The target was the putative nuclease YhcG from Flavitalea sp. BT771, possibly a single domain of it.

Target sequence: MEFGFCFEARQRRITFDNEHYRIDLVFYHRILKCHVLIDLKIGKFTHADAGQMTLYLNYYESEETAEGDNPPIGIILCADKSDPLVKYTTAGKDNQLFVSKYLLELPDKKGLENFIRKEIDG

Starting minibinder: EPREILFPDGIVVRVRSPDGDYLYLFIFLLRDRSGRIVQSVKPVKEPTPEAYREAFEEFLELLRQ

All structures and effects described here came from structure prediction and may not match real binding.

Round 1 made two changes in a binder loop, K to E at position 45 and E to K at position 46. K45 had grazed target L104, while E46 had no lasting contact. Computed binding went down. Neither new residue engaged the target and the binder shifted, so the loss was hard to assign.

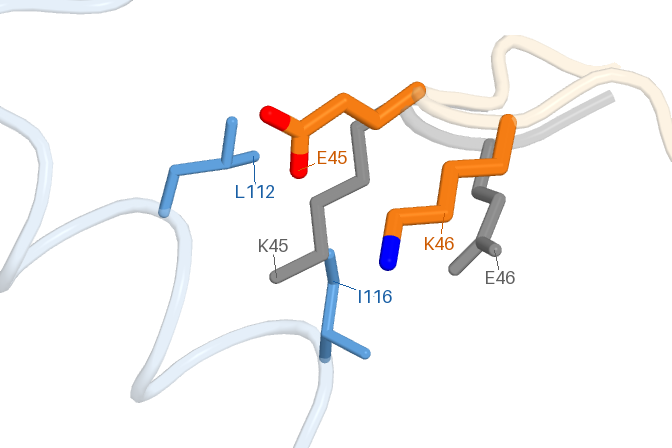
Positions 45 (K to E) and 46 (E to K) are shown with target L112 and I116, with old side chains gray, new ones orange and target residues blue. Each close-up shows one of several predicted models, with close polar atoms joined by dashes; the discussion ignores those that don't recur across predictions.

Round 2 changed E to I at position 4, in the first strand, and R to E at position 16, in the second. Neither old residue had held a steady contact. The predicted effect was positive, and this became the parent sequence. I4 settled against target F7, L25 and F27, while E16 only brushed F115. The binder shifted, its L29 gaining a backbone hydrogen bond to target H29 and its L30 reaching target I31. Covering a hydrophobic patch with isoleucine was the likelier cause, though neither change was tested alone.

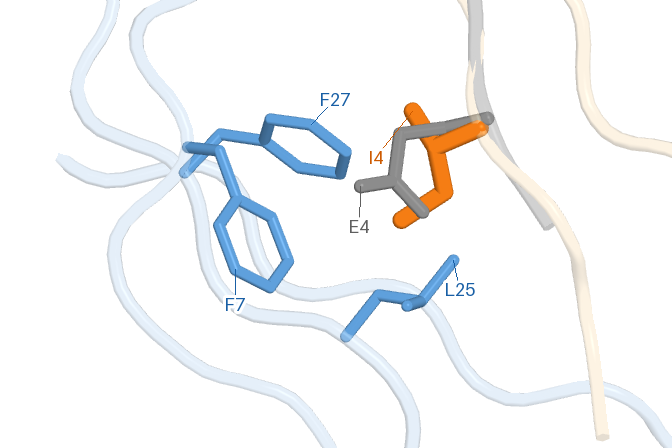
E to I at position 4 is shown with target F7, L25 and F27.

Round 3 changed L to K at position 25, in the third strand, and P to N at position 43, in the fourth. Both had rested on target Y102, and P43 also on L104. Computed binding fell sharply. The binder could no longer be placed reliably, perhaps because polar side chains suited this nonpolar surface poorly.

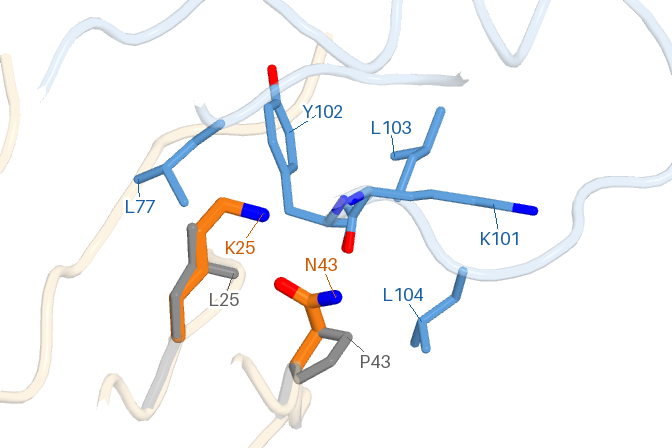
Positions 25 (L to K) and 43 (P to N) are overlaid on the parent pose near target L77, Y102 and L104.

Round 4 changed P to S at loop position 8 and G to R at position 10, in the second strand. P8 had lain against target M1 and F3, and G10 had skimmed F5. The pair was predicted to be harmful. Neither replacement held a contact, and binder I4 lost target F7 and F27, despite new contacts from binder L6 and P18. Proline and glycine often shape turns, so the hairpin may have been disturbed.

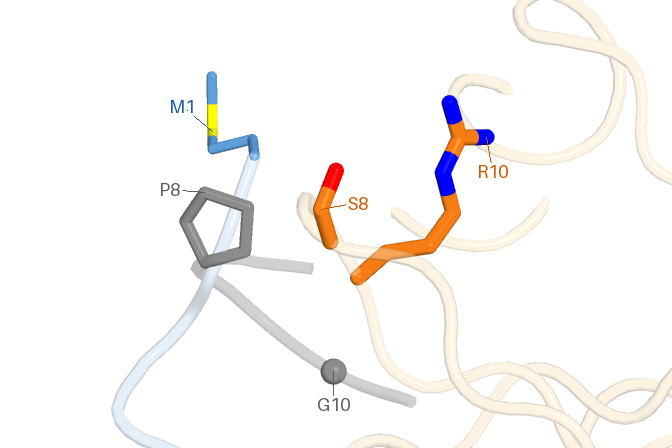
Positions 8 (P to S) and 10 (G to R) are shown with target M1.

Round 5 changed I to W at position 4, where isoleucine had covered target F7, L25 and F27. This was predicted to be harmless, with no clear gain, and the parent sequence stayed. Tryptophan kept those partners and added target R10, suggesting that the site had room for bulk but did not need it.

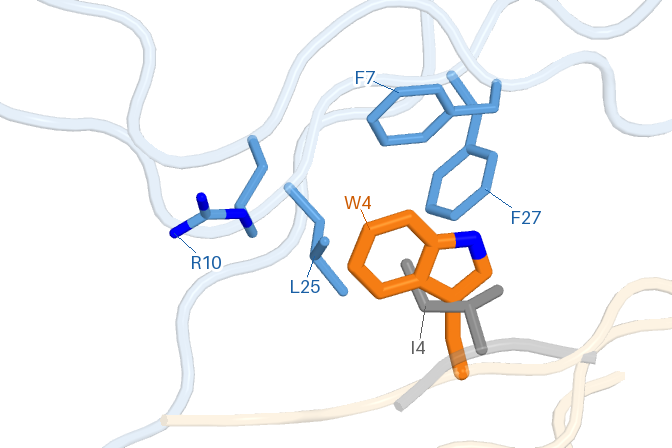
I to W at position 4 is shown with target F7, R10, L25 and F27.

Round 6 changed E to K at position 1, at the binder's tip, which had lightly touched target R10 and E119. Computed binding hardly moved, and the change was not kept. K1 found no steady partner, so the charge here seemed to matter little.

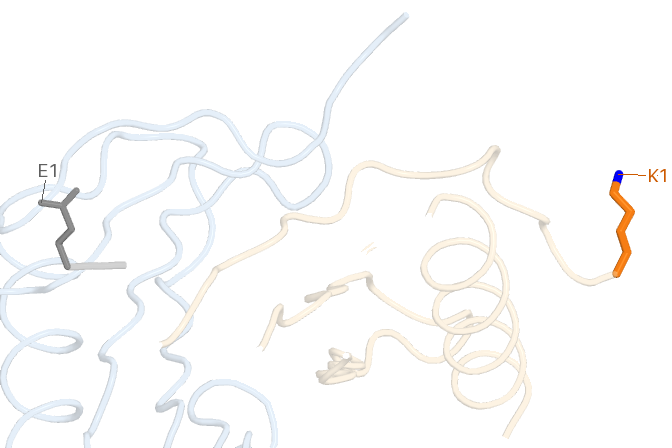
E to K at position 1 is shown with no target residue close enough to draw.

Round 7 changed L to W at position 6, a first-strand residue that had leaned on target F3 and F27. The predicted effect was negative. W6 met target F5 and F7 instead, and binder I4 lost target L25. The large ring probably disturbed its neighbour's fit.

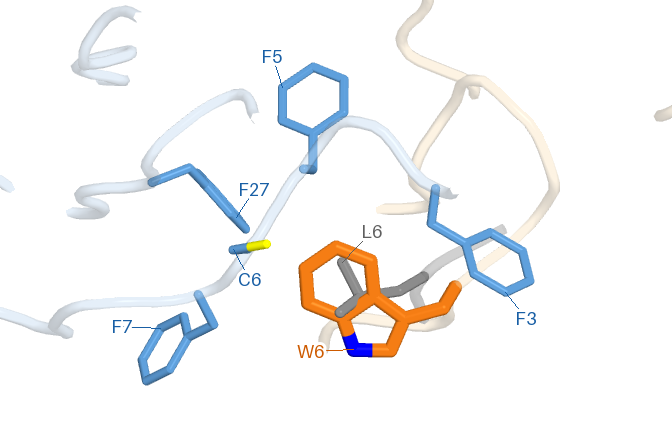
L to W at position 6 is shown with target F3, F5, F7 and F27.

Round 8 changed G to T at position 10 and V to Y at position 13, both in the second strand. The glycine had grazed target F5, and the valine had sat against target L25. Computed binding dropped. T10 still grazed F5 and Y13 added target L77, but binder L29 lost its backbone hydrogen bond, and binder L30 and V41 lost contacts. Tyrosine may have wedged the surfaces apart, although losing the glycine could also have contributed.

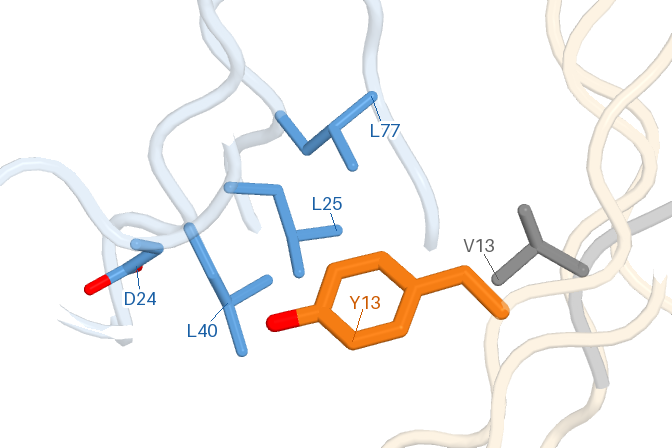
V to Y at position 13 is shown with target L25, L40 and L77.

Round 9 changed P to L at position 43, which had nestled against target Y102 and L104. The change was predicted to be very harmful. No dependable binding arrangement emerged. Since leucine is also nonpolar, proline's compact ring or its constraint on the backbone was probably what mattered.

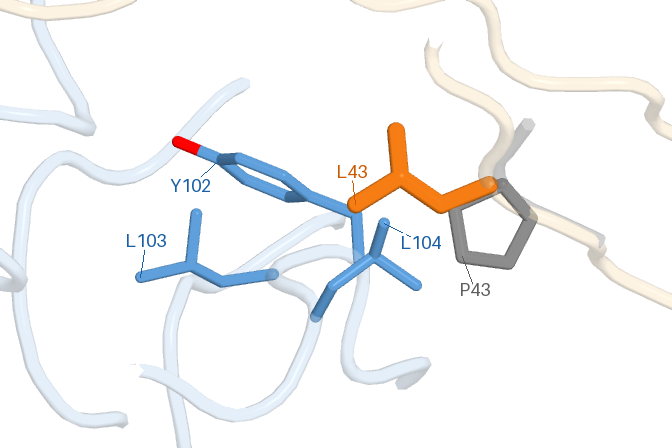
P to L at position 43 is overlaid on the parent pose near target Y102, L103 and L104.

Round 10 changed V to S at position 13 and E to Q at position 16. V13 had contacted target L25, and E16 had just reached F115. The predicted effect was strongly negative, and the binder's placement became uncertain. A small polar serine facing a leucine was the more plausible cause, given how peripheral E16 had been.

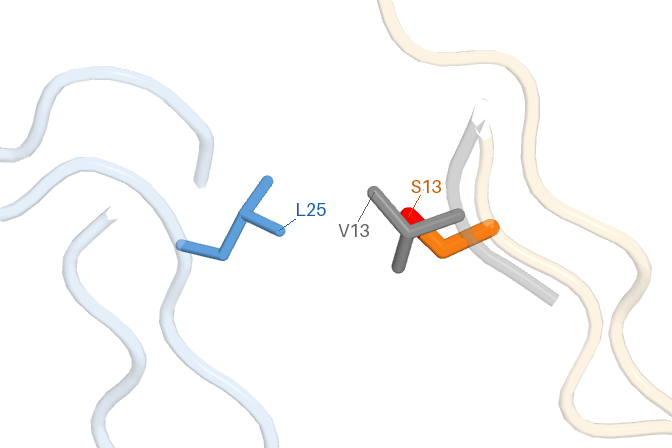
V to S at position 13 is overlaid on the parent pose near target L25.

Round 11 changed G to I at position 10, beside target F5, and L to V at position 29. This third-strand leucine had fitted among target F5, L32, V36 and I73, with its backbone bonded to H29. Computed binding went down steeply, leaving no trustworthy model of the complex. Valine may have underfilled the pocket, or isoleucine may have strained the turn.

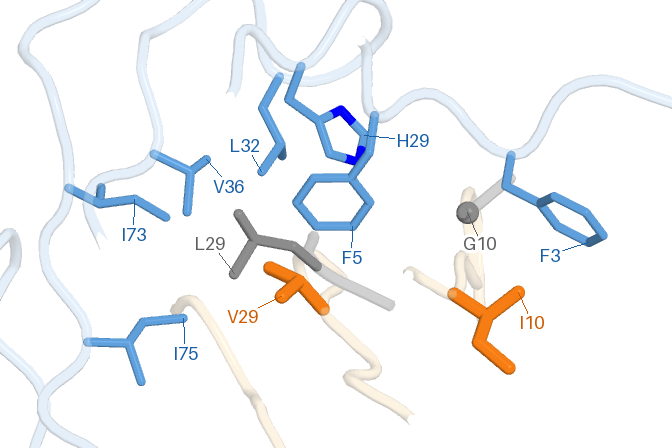
Positions 10 (G to I) and 29 (L to V) are shown with target F5, H29, L32, V36 and I73.

Round 12 changed E to R at position 1 and I to Q at position 27. E1 had lain loosely near target R10 and E119, and I27, in the third strand, had pressed on target L77. Together they were predicted to be highly harmful. The binder's location was unresolved. Because position 1 had tolerated lysine, the polar glutamine facing L77 was the stronger suspect.

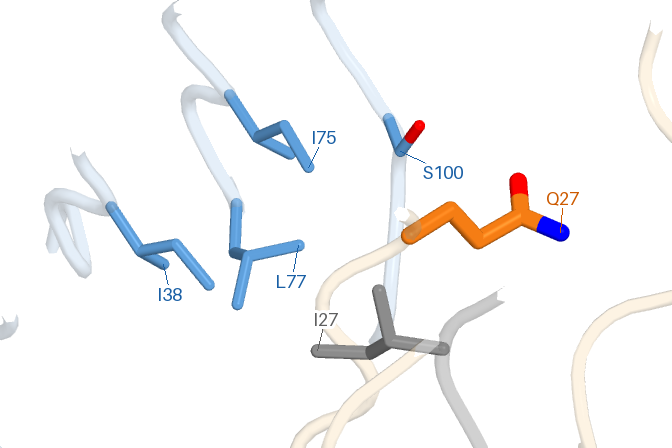
I to Q at position 27 is overlaid on the parent pose near target I38, I75 and L77.

Round 13 changed R to Y at loop position 3, which had no steady partner, and I to V at position 37. This fourth-strand isoleucine had contacted target L32, I73, N95 and F98, and made a backbone hydrogen bond to N95. Computed binding plunged, and the docking became unreliable. Trimming a well-surrounded side chain may have left a gap, though the tyrosine could not be ruled out.

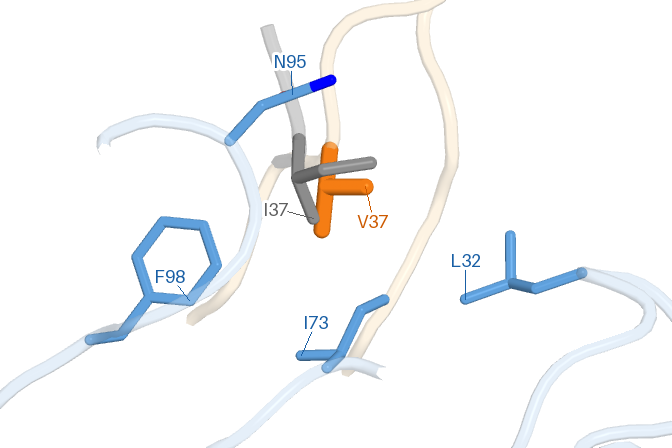
I to V at position 37 is shown with target L32, I73, N95 and F98.

Round 14 changed V to I at position 13, facing target L25. This was predicted to be helpful and entered the parent sequence. I13 touched the same leucine, so the contacts did not explain the gain. A slightly larger aliphatic group may have fitted more snugly, without tyrosine's bulk or serine's polarity.

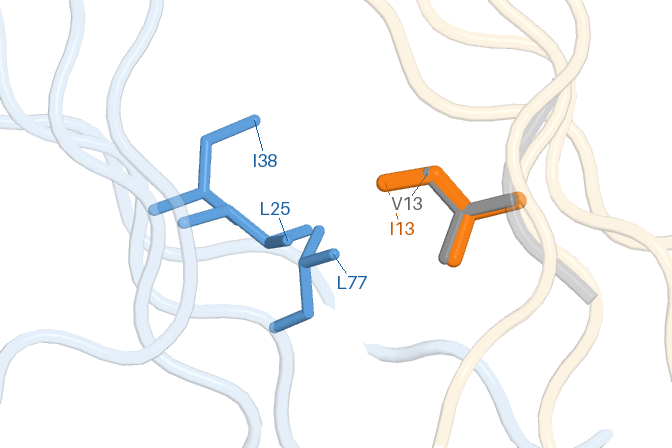
V to I at position 13 is shown with target L25, I38 and L77.

Round 15 changed L to A at position 30, which had rested on target I31, and I to K at position 37, from the cluster of target L32, I73, N95 and F98. The predicted effect was severely negative. The complex could not be modelled with confidence. Shrinking one hydrophobic side chain and putting a charge among nonpolar residues could each have been costly.

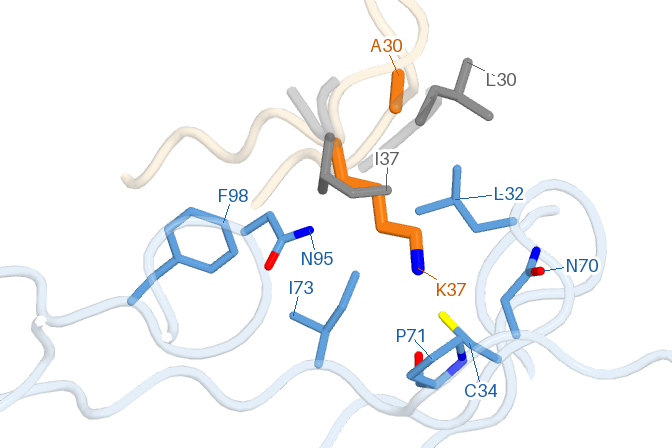
Positions 30 (L to A) and 37 (I to K) are shown with target L32, I73, N95 and F98.

Round 16 changed I to F at position 11, in the second strand, and K to W at position 45. I11 had contacted target F5 and F27, and K45 target L104. Computed binding declined. F11 added target I38, W45 moved to target L106, and binder D19 formed a salt bridge with target K109. These new contacts left the decline unexplained.

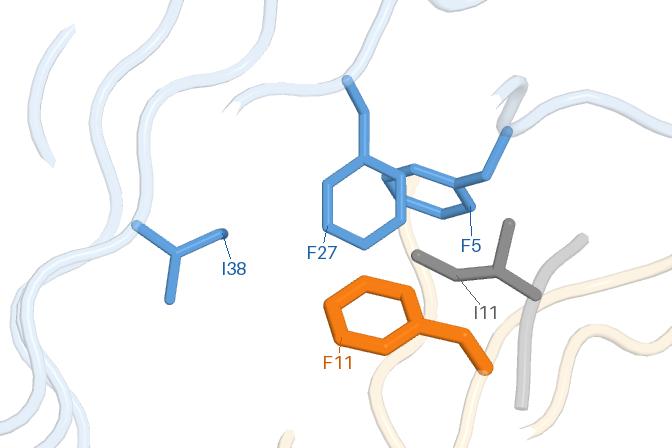
I to F at position 11 is shown with target F5, F27 and I38.

Round 17 changed R to E at position 14, a second-strand site with no steady contact, and Q to L at position 39, in the fourth strand. Q39 had lain against target I75 and F98 and hydrogen bonded to S100. Computed binding went up, and both changes joined the parent sequence. L39 kept I75 and F98 without the hydrogen bond, E14 stayed free, and binder P2 reached target L40. Leucine probably suited its hydrophobic neighbours better, although the two changes were not separated.

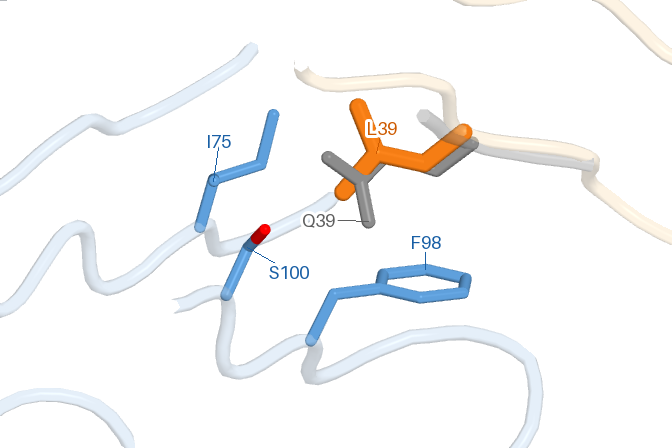
Q to L at position 39 is shown with target I75, F98 and S100.

Round 18 changed P to I at position 43, next to target Y102 and L104. The predicted effect was negative, and the proline stayed. I43 held Y102 but lost L104, again suggesting that proline's shape mattered.

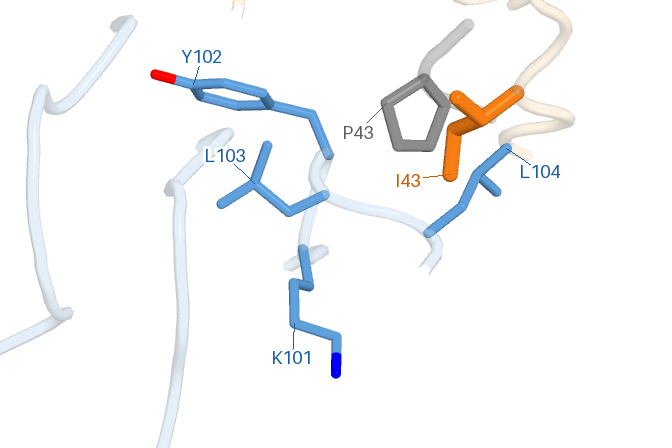
P to I at position 43 is shown with target Y102, L103 and L104.

The best design came from round 17 and carried I4, I13, E14, E16 and L39. Its computed binding was far above that of the starting design, with a confidently modelled interface.

Final sequence: EPRIILFPDGIVIEVESPDGDYLYLFIFLLRDRSGRIVLSVKPVKEPTPEAYREAFEEFLELLRQ

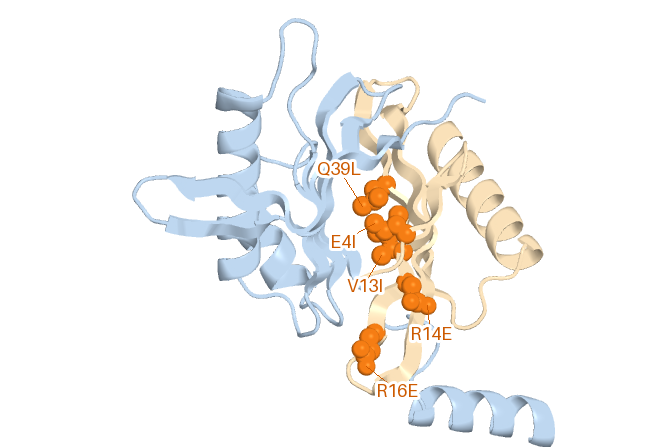
The final complex is shown with the target pale blue, the binder pale orange and the changed side chains as orange spheres.

Overall, the predictions favored aliphatic side chains on the binder's strands, facing the target's hydrophobic sheet and adjoining loops. Binder L29 and I37 sat around target L32 and I73 and made backbone hydrogen bonds to target H29 and N95. Binder I11 covered target F5 and F27, and binder L25 met target L77 and Y102. The preferred residues elsewhere were isoleucine or tryptophan at position 4, leucine at 6, isoleucine at 13, leucine at 39 and proline at 43.

The predictions disfavored tryptophan at position 6 and every replacement tried for P43. With less certainty, since these changes came in pairs, they also argued against polar residues at 13, 25, 27 and 37, shorter side chains at 29, 30 and 37, aromatic rings at 11 and 13, and replacing P8 or G10. Good fit appeared to count for more than reaching additional target residues.